# Reading the interface of a minibinder for a DUF5615 protein

The target, a DUF5615 domain-containing protein: MKLLLDENLPKRLKADLTPHEVYTVRDLGWNGIKNGELLKLMQKDEFDVLLTFDKNIQYQQNFQKYPLPVLVLNARDNTYLTLSQLVPQIIAVLNGTLQPGGTIVNI

The starting minibinder, 79 residues long: SEEERREARRSFRRGSRAHRELMRLIKARASEREIRRAAERMRSAVEAARDRTNRELFRRLFEHIMELLREEQARRARQ

Structure prediction before any mutation:
Amino acid sequence: MKLLLDENLPKRLKADLTPHEVYTVRDLGWNGIKNGELLKLMQKDEFDVLLTFDKNIQYQQNFQKYPLPVLVLNARDNTYLTLSQLVPQIIAVLNGTLQPGGTIVNI
Amino acid sequence: SEEERREARRSFRRGSRAHRELMRLIKARASEREIRRAAERMRSAVEAARDRTNRELFRRLFEHIMELLREEQARRARQ
Repeated sequence: MKLLLDENLPKRLKADLTPHEVYTVRDLGWNGIKNGELLKLMQKDEFDVLLTFDKNIQYQQNFQKYPLPVLVLNARDNTYLTLSQLVPQIIAVLNGTLQPGGTIVNI
Repeated sequence: SEEERREARRSFRRGSRAHRELMRLIKARASEREIRRAAERMRSAVEAARDRTNRELFRRLFEHIMELLREEQARRARQ
């Protein structure tokens, strides 16, 4: 799948998510783009999933208009040492049926 | 088959537990012995996994963690 890591996620996480095609917001020059516009750009560029640390996104977005799965990483902080602990669960969710909108990923 | 699915679930749980414990100990700056013991448990879980998908996932994660530990060791040696 083609995955986008939000700008608040550590770049080292990309290697943990291979063989998926993984990009960061910084890779694409999309820094600072608001969530609604980000989902629109992702749909245009045929991204499959957004990964984010922004827990508020699950309450905010019009997912009927932009039916994109979003994985909200639920952790104490956004450091690689913390978020890497979620990688097995991230992979499990990606291998299952993805629903448009926010899905919370917990340890 | 159902047995293959059960093995995949066992493999996933065992690998996930070992991985999470190792990362937790590294973040907590646990002793070298504790970290080494947890790393050995994760490596053992990788080698015991009969499901190829889970074995490859946890092998890759284990290798990335070992690289992280080597980078940290090198960084401390320079300081």

Binder helices 1 and 3 meet a largely helical site on the target. It offers nonpolar surface at Tyr80, Leu81, Val87 and Pro88, polar groups at Thr79, Thr82, Ser84 and Gln85, and charges at Arg12, Asp16 and Asp77.

All structures and binding effects here come from computation, not measurement. Each round alters the template, meaning the best design so far, and its substitutions carry forward only if the variant outranks that template.

## Round 1

Binder Met23 rests against target Leu81 and Gln85, while binder Glu72 has no steady contact. Is M23V with E72L an upgrade over the start?

Yes, it is a predicted upgrade, and it becomes the template. Val23 keeps both partners, and Leu72 grazes target Leu81. The compact valine may fill the same space with less flexibility to lose, though either substitution could be responsible.

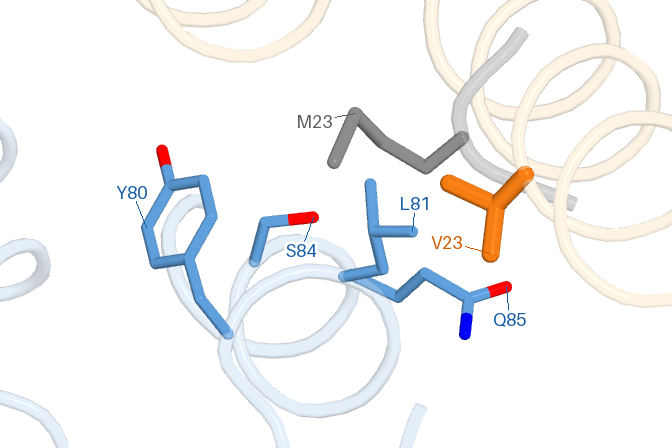
M23V with target Tyr80, Leu81, Ser84 and Gln85, showing the old side chain in gray, the new in orange and target residues in blue. The close-ups each come from a single predicted structure, whose polar contacts are dashed; only those that persist from model to model count as bonds in the text.

## Round 2

Binder His19 hydrogen-bonds to target Ser84 and lies against it and Gln85; binder Asn54 has no lasting partner. How does H19Q with N54Q look for binding?

Poor: predicted binding deteriorates sharply. Gln19 bonds to the target's Ser84 backbone but loses the packing, and Gln54 stays unengaged. A flexible amide may be a weak substitute for the histidine ring.

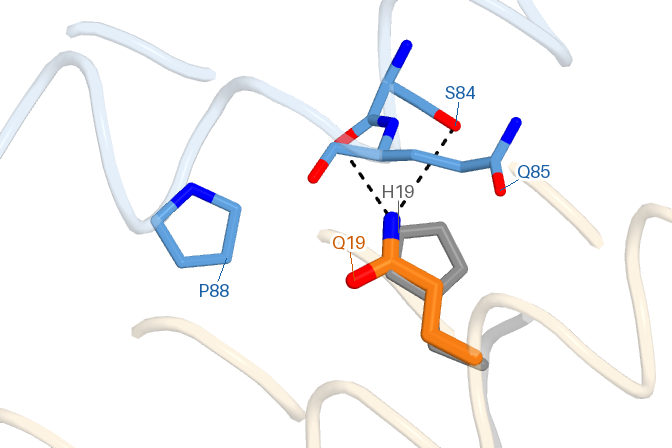
H19Q beside target Ser84, Gln85 and Pro88.

## Round 3

H19L replaces the histidine at target Ser84 and Gln85, and L57F the leucine on target Pro88. Is this variant affinity-enhancing, affinity-reducing or neutral?

Strongly affinity-reducing, by prediction. No reliable bound arrangement emerges, so the new contacts are unknown. Leucine cannot supply histidine's hydrogen bond, and phenylalanine might crowd the proline.

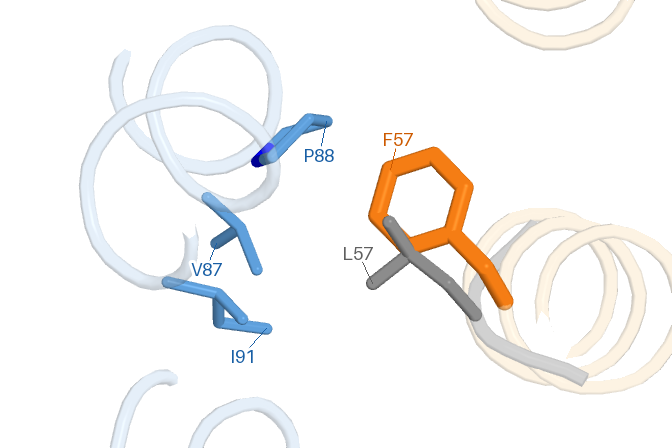
L57F laid onto the template's pose, with target Val87, Pro88 and Ile91.

## Round 4

Binder Leu68 touches target Arg12 and Leu81, whereas binder Arg70 makes no steady contact. What is the verdict on L68E with R70A?

Highly beneficial to modelled binding, and both substitutions join the template. Glu68 forms a salt bridge with target Arg12 while lying against Tyr80 and Leu81; Ala70 has no partner. Binder Glu67 now bridges to that arginine too, as binder Glu71 already does. This acidic cluster around a positive charge probably explains the gain, although removing Arg70 may contribute.

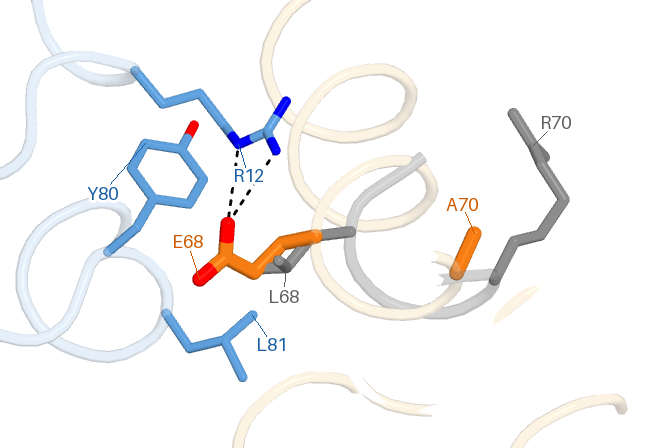
L68E and R70A with target Arg12, Tyr80 and Leu81.

## Round 5

Binder His19 engages target Ser84 and Gln85, and binder Val23 sits on target Leu81 and Gln85. Tighter or looser binding after H19Q with V23I?

Much looser, in the prediction. Ile23 keeps valine's partners, and Gln19 hydrogen-bonds to both the backbone and side chain of target Ser84. Those bonds may not repay the lost ring packing, and isoleucine's extra bulk could also cost something.

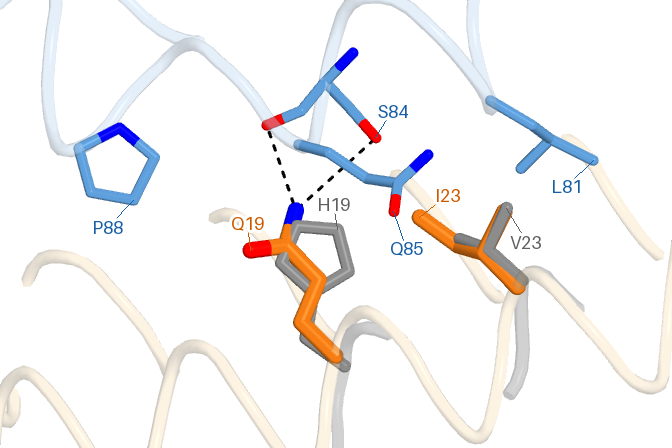
V23I and H19Q with target Leu81, Ser84, Gln85 and Pro88.

## Round 6

Binder Phe58 brushes target Pro88, while binder Glu68 pairs with target Arg12 and touches Tyr80 and Leu81. Is F58W with E68P an upgrade?

No, it is a steep predicted downgrade, with no dependable placement on the target. Proline removes a charge and probably distorts helix 3, since it lacks a backbone hydrogen-bond donor. The tryptophan's share is unknown.

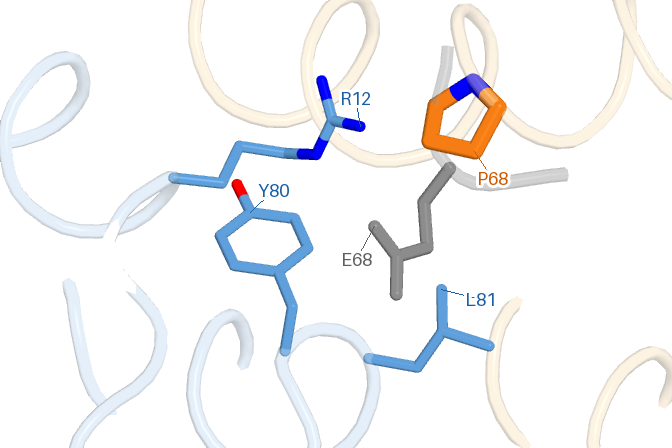
E68P laid onto the template's pose, with target Arg12, Tyr80 and Leu81.

## Round 7

Binder Lys27 forms a salt bridge with target Asp77 and hydrogen bonds with Thr79 and Thr82; binder Glu71 pairs with target Arg12. How does K27A with E71R look?

Poor, with a large drop in computed binding. Ala27 only skims target Arg76 and Leu81, while Arg71 presses a positive charge against target Arg12. Binder His19 also loses its hydrogen bond. Two broken salt bridges and added repulsion are the likely causes.

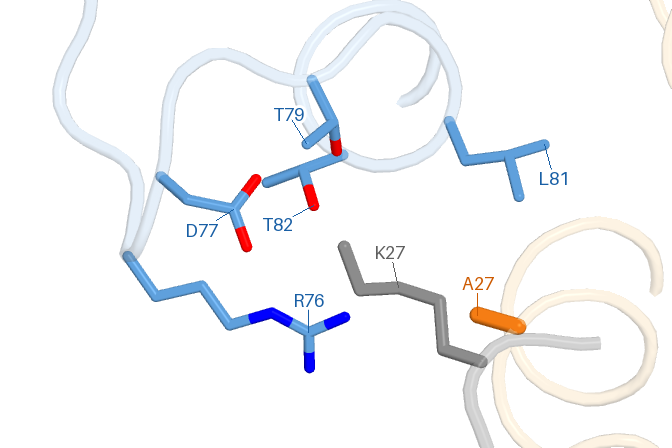
K27A with target Arg76, Asp77, Thr79, Leu81 and Thr82.

## Round 8

Binder Val23 and Ile65 both touch target Leu81, and the valine also meets target Gln85. How should V23M with I65M be classified?

As strongly affinity-reducing in the model, which cannot place the binder with confidence. Two long, flexible methionines may fit around the target leucine less well than compact, branched side chains.

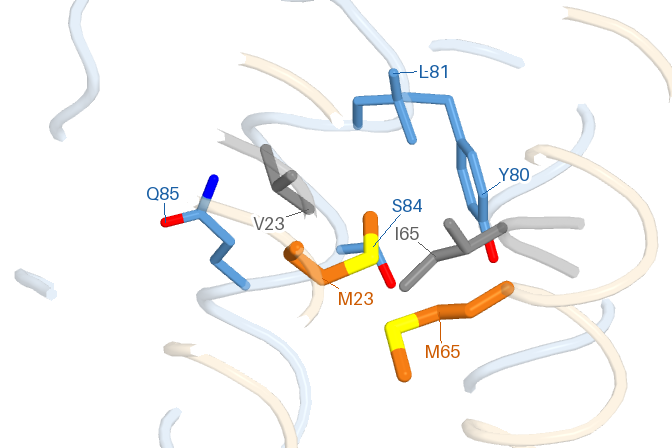
V23M and I65M with target Tyr80, Leu81, Ser84 and Gln85.

## Round 9

Binder His19 meets target Ser84 and Gln85. Binder His64 nestles among target Arg12, Ala15, Asp16 and Tyr80, hydrogen-bonding to the aspartate. The verdict on H19F with H64R?

Detrimental to predicted binding. Phe19 lies against target Ser84 and Pro88 without a hydrogen bond. Arg64 gains a salt bridge to target Asp16 and a bond to the Arg12 backbone, but leaves Tyr80 and brings like charges together. Repulsion from that target arginine, or the bond lost at position 19, may outweigh the gains.

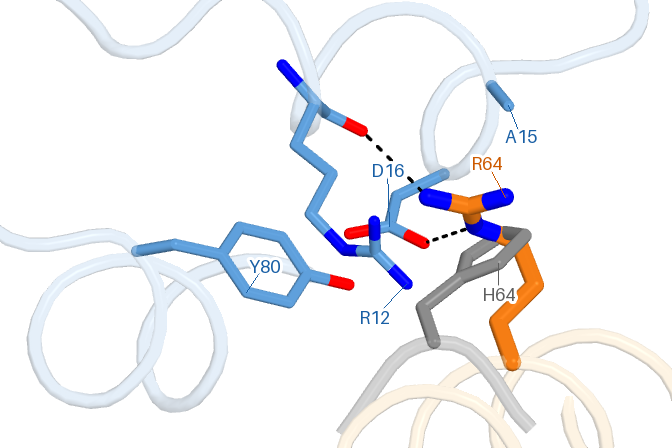
H64R with target Arg12, Ala15, Asp16 and Tyr80.

## Round 10

H19Q changes the histidine against target Ser84 and Gln85, and R78Q an arginine with no steady contact. Is binding tighter or looser?

Looser, as modelled. Gln19 again bonds twice to target Ser84 without the ring's packing, and Gln78 finds no partner. With the second substitution outside the interface, losing histidine is the likelier cause.

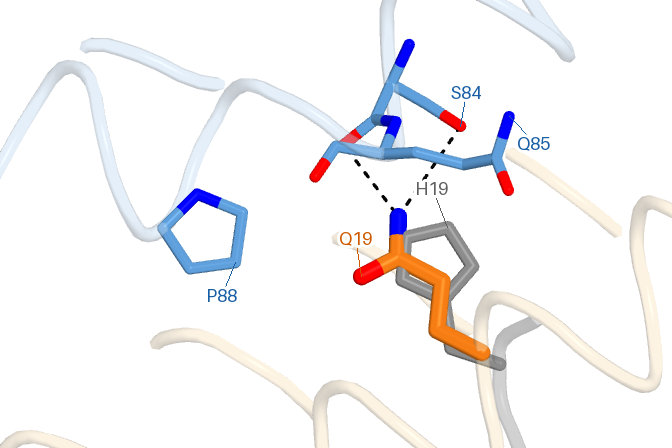
H19Q near target Ser84, Gln85 and Pro88.

## Round 11

Binder Glu67 and Glu68 both form salt bridges with target Arg12, and the latter also touches target Tyr80 and Leu81. Is E67T with E68L an upgrade?

No, it is a major computed downgrade. Leu68 preserves the packing, but Thr67 loses contact and both bridges disappear. Together with round 4, this suggests that nonpolar contact alone at position 68 is worth less than contact combined with negative charge.

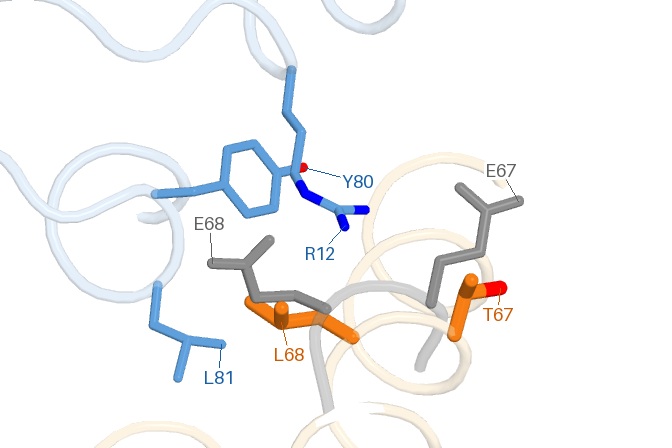
E68L and E67T with target Arg12, Tyr80 and Leu81.

## Round 12

Binder Arg20 just reaches target Gln85, and binder Glu67 pairs with target Arg12. How does R20Q with E67G look?

Poor: binding is expected to deteriorate. Gln20 settles against target Gln85 and Ile107, while Gly67 hardly meets target Arg12. Besides giving up the salt bridge, glycine may loosen helix 3 where it presents the other glutamates.

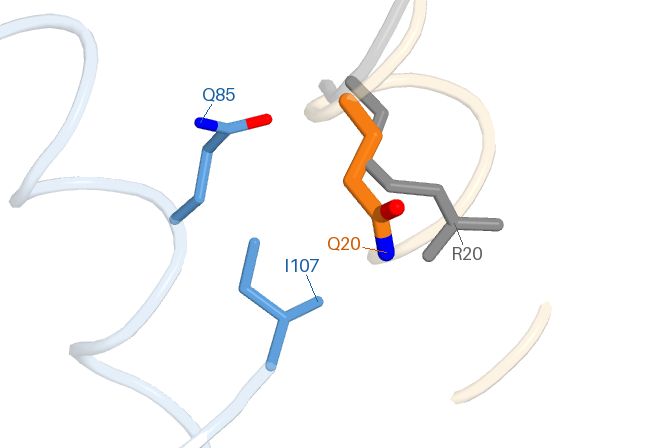
R20Q with target Gln85 and Ile107.

## Round 13

Binder Leu61 covers target Val87 and Pro88, and binder Ile65 touches target Leu81. Does L61R with I65L enhance affinity, reduce it or leave it alone?

It greatly reduces predicted affinity, leaving no trustworthy picture of the complex. Pushing a charged arginine onto a nonpolar patch seems the greater problem, though the leucine's effect cannot be separated out.

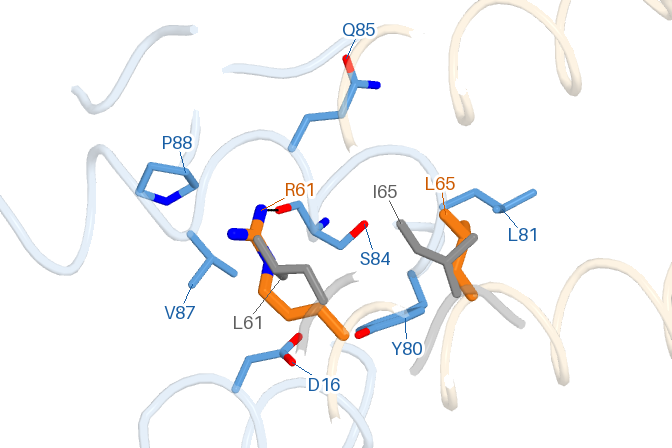
L61R and I65L with target Asp16, Tyr80, Leu81, Ser84, Gln85, Val87 and Pro88.

## Round 14

Binder Arg60 lightly touches target Ala15, Asp16 and Thr18, while binder Glu67 bridges to target Arg12. What is the verdict on R60N with E67V?

Neutral: predicted binding is about the same, so the template stays. Asn60 grazes target Asp16, and Val67 rests against target Arg12. The salt bridge from position 67 appears dispensable, perhaps because packing replaces it while two other glutamates still meet the charge.

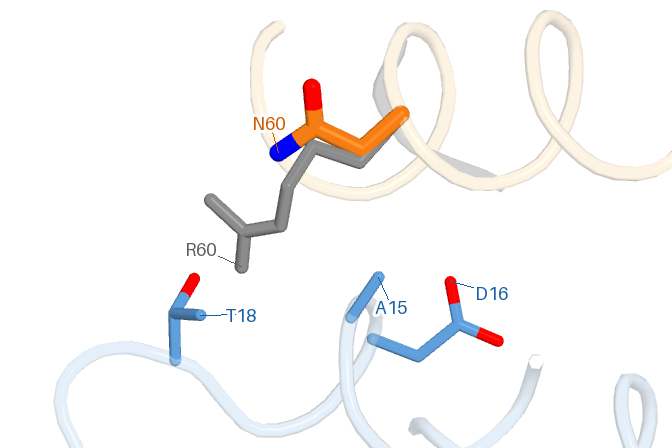
R60N with target Ala15, Asp16 and Thr18.

## Round 15

Binder Leu57 lies on target Pro88, and binder Glu68 reaches target Arg12, Tyr80 and Leu81. Tighter or looser after L57A with E68D?

Far looser, by computation, and the bound geometry is uncertain. Both side chains become shorter. Alanine may leave the proline exposed, while aspartate keeps the charge but may lack glutamate's reach.

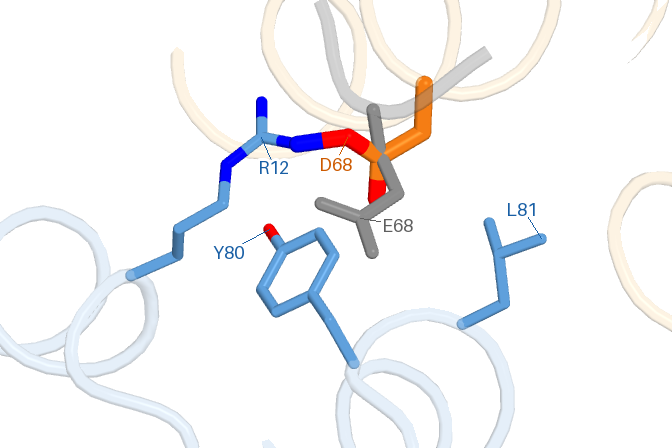
E68D with target Arg12, Tyr80 and Leu81.

## Round 16

Binder Lys27 links target Asp77, Thr79 and Thr82; binder Phe62 has no steady target contact. Is K27E with F62Y an upgrade?

No, it is a predicted downgrade. Glu27 finds a salt bridge with target Arg76 and keeps a bond to Thr82, but loses Asp77 and Thr79. The new pairing seems a partial replacement for lysine's network. Tyr62 stays off the target, though it could affect the binder's fold.

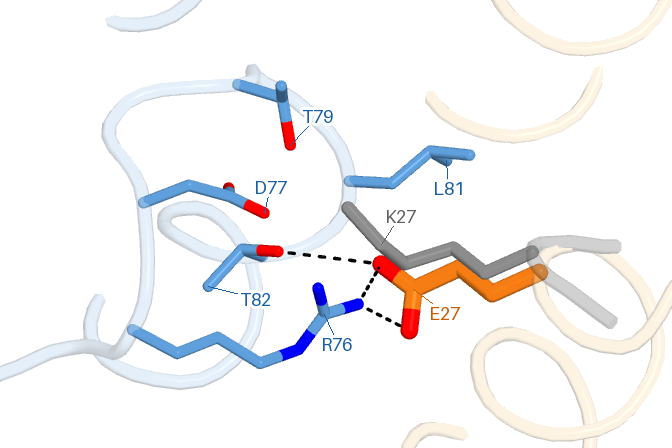
K27E with target Arg76, Asp77, Thr79, Leu81 and Thr82.

## Round 17

Binder Leu57 contacts target Pro88, and binder Glu71 pairs with target Arg12. How does L57Y with E71P look?

Poor: modelled binding falls steeply, and no clear docking position results. Proline cannot form the salt bridge and probably disrupts the helix, while tyrosine may be too large for leucine's place.

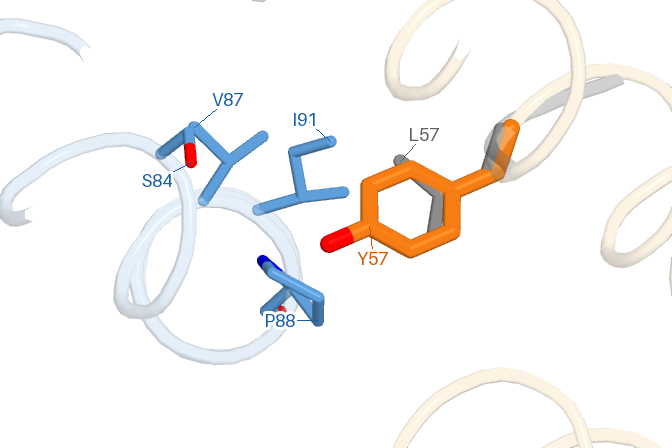
L57Y laid onto the template's pose, with target Ser84, Val87, Pro88 and Ile91.

## Round 18

H19Q replaces the ring at target Ser84 and Gln85, and N54D adds charge at a position with no lasting contact. How should this variant be classified?

As strongly affinity-reducing in the prediction, with a complex too uncertain to read. The direction matches the other Gln19 variants, but contacts cannot tell what Asp54 contributes.

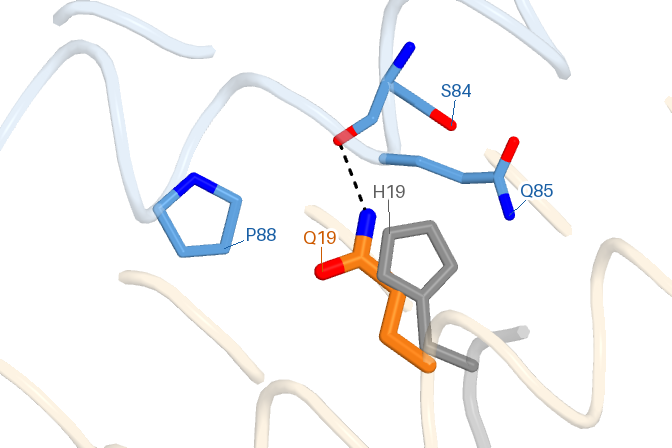
H19Q with target Ser84, Gln85 and Pro88.

## Round 19

Binder Leu61 sits on target Val87 and Pro88, and binder Glu68 joins target Arg12, Tyr80 and Leu81. The verdict on L61Y with E68Q?

Severely detrimental to expected binding, with no convincing bound structure. Tyrosine may overfill the nonpolar patch, and glutamine keeps glutamate's length without the charge for a salt bridge.

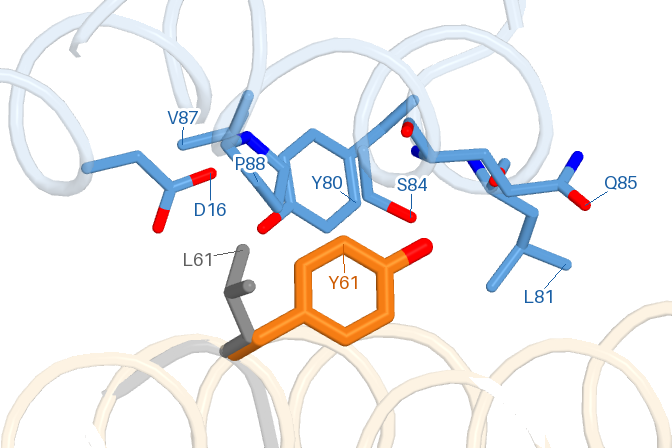
L61Y laid onto the template's pose, with target Asp16, Tyr80, Leu81, Ser84, Gln85, Val87 and Pro88.

## Which design ranks highest?

The round 4 variant does, carrying M23V, L68E, R70A and E72L. Its predicted binding is far better than the starting design's, and its interface is modelled with confidence.

Its sequence: SEEERREARRSFRRGSRAHRELVRLIKARASEREIRRAAERMRSAVEAARDRTNRELFRRLFEHIMEELAELQARRARQ

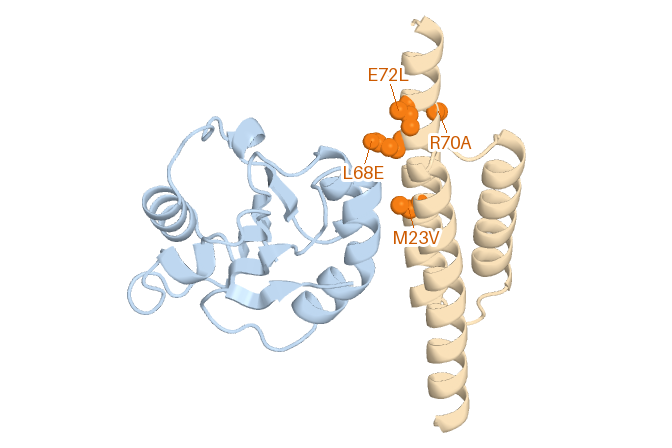
The whole final complex, with the target pale blue, the binder pale orange and side chains that differ from the start as orange spheres.

## What does this target want from a binder?

Because substitutions come in pairs, preferences at single positions are inferences. On binder helix 1, the predictions favor His19, which combines ring packing with a hydrogen bond at target Ser84. They also favor a compact Val23 against target Leu81 and Gln85, and a positive Lys27 reaching target Asp77, Thr79 and Thr82.

On helix 3, they favor medium-sized aliphatic side chains: Leu57 and Leu61 over the target's Val87 and Pro88 patch, and binder Ile65 on target Leu81. Binder His64 suits the surface around target Asp16, and glutamates at 68 and 71 complement target Arg12. Binder positions 60 and 67 appear more tolerant.

The predictions argue against positive charge beside target Arg12, a shortened or uncharged side chain at binder position 68, and replacement of binder His19 or Lys27. They also disfavor aromatic bulk at 57 or 61, alanine at 57, arginine at 61, and proline or glycine in the contacting stretch of helix 3.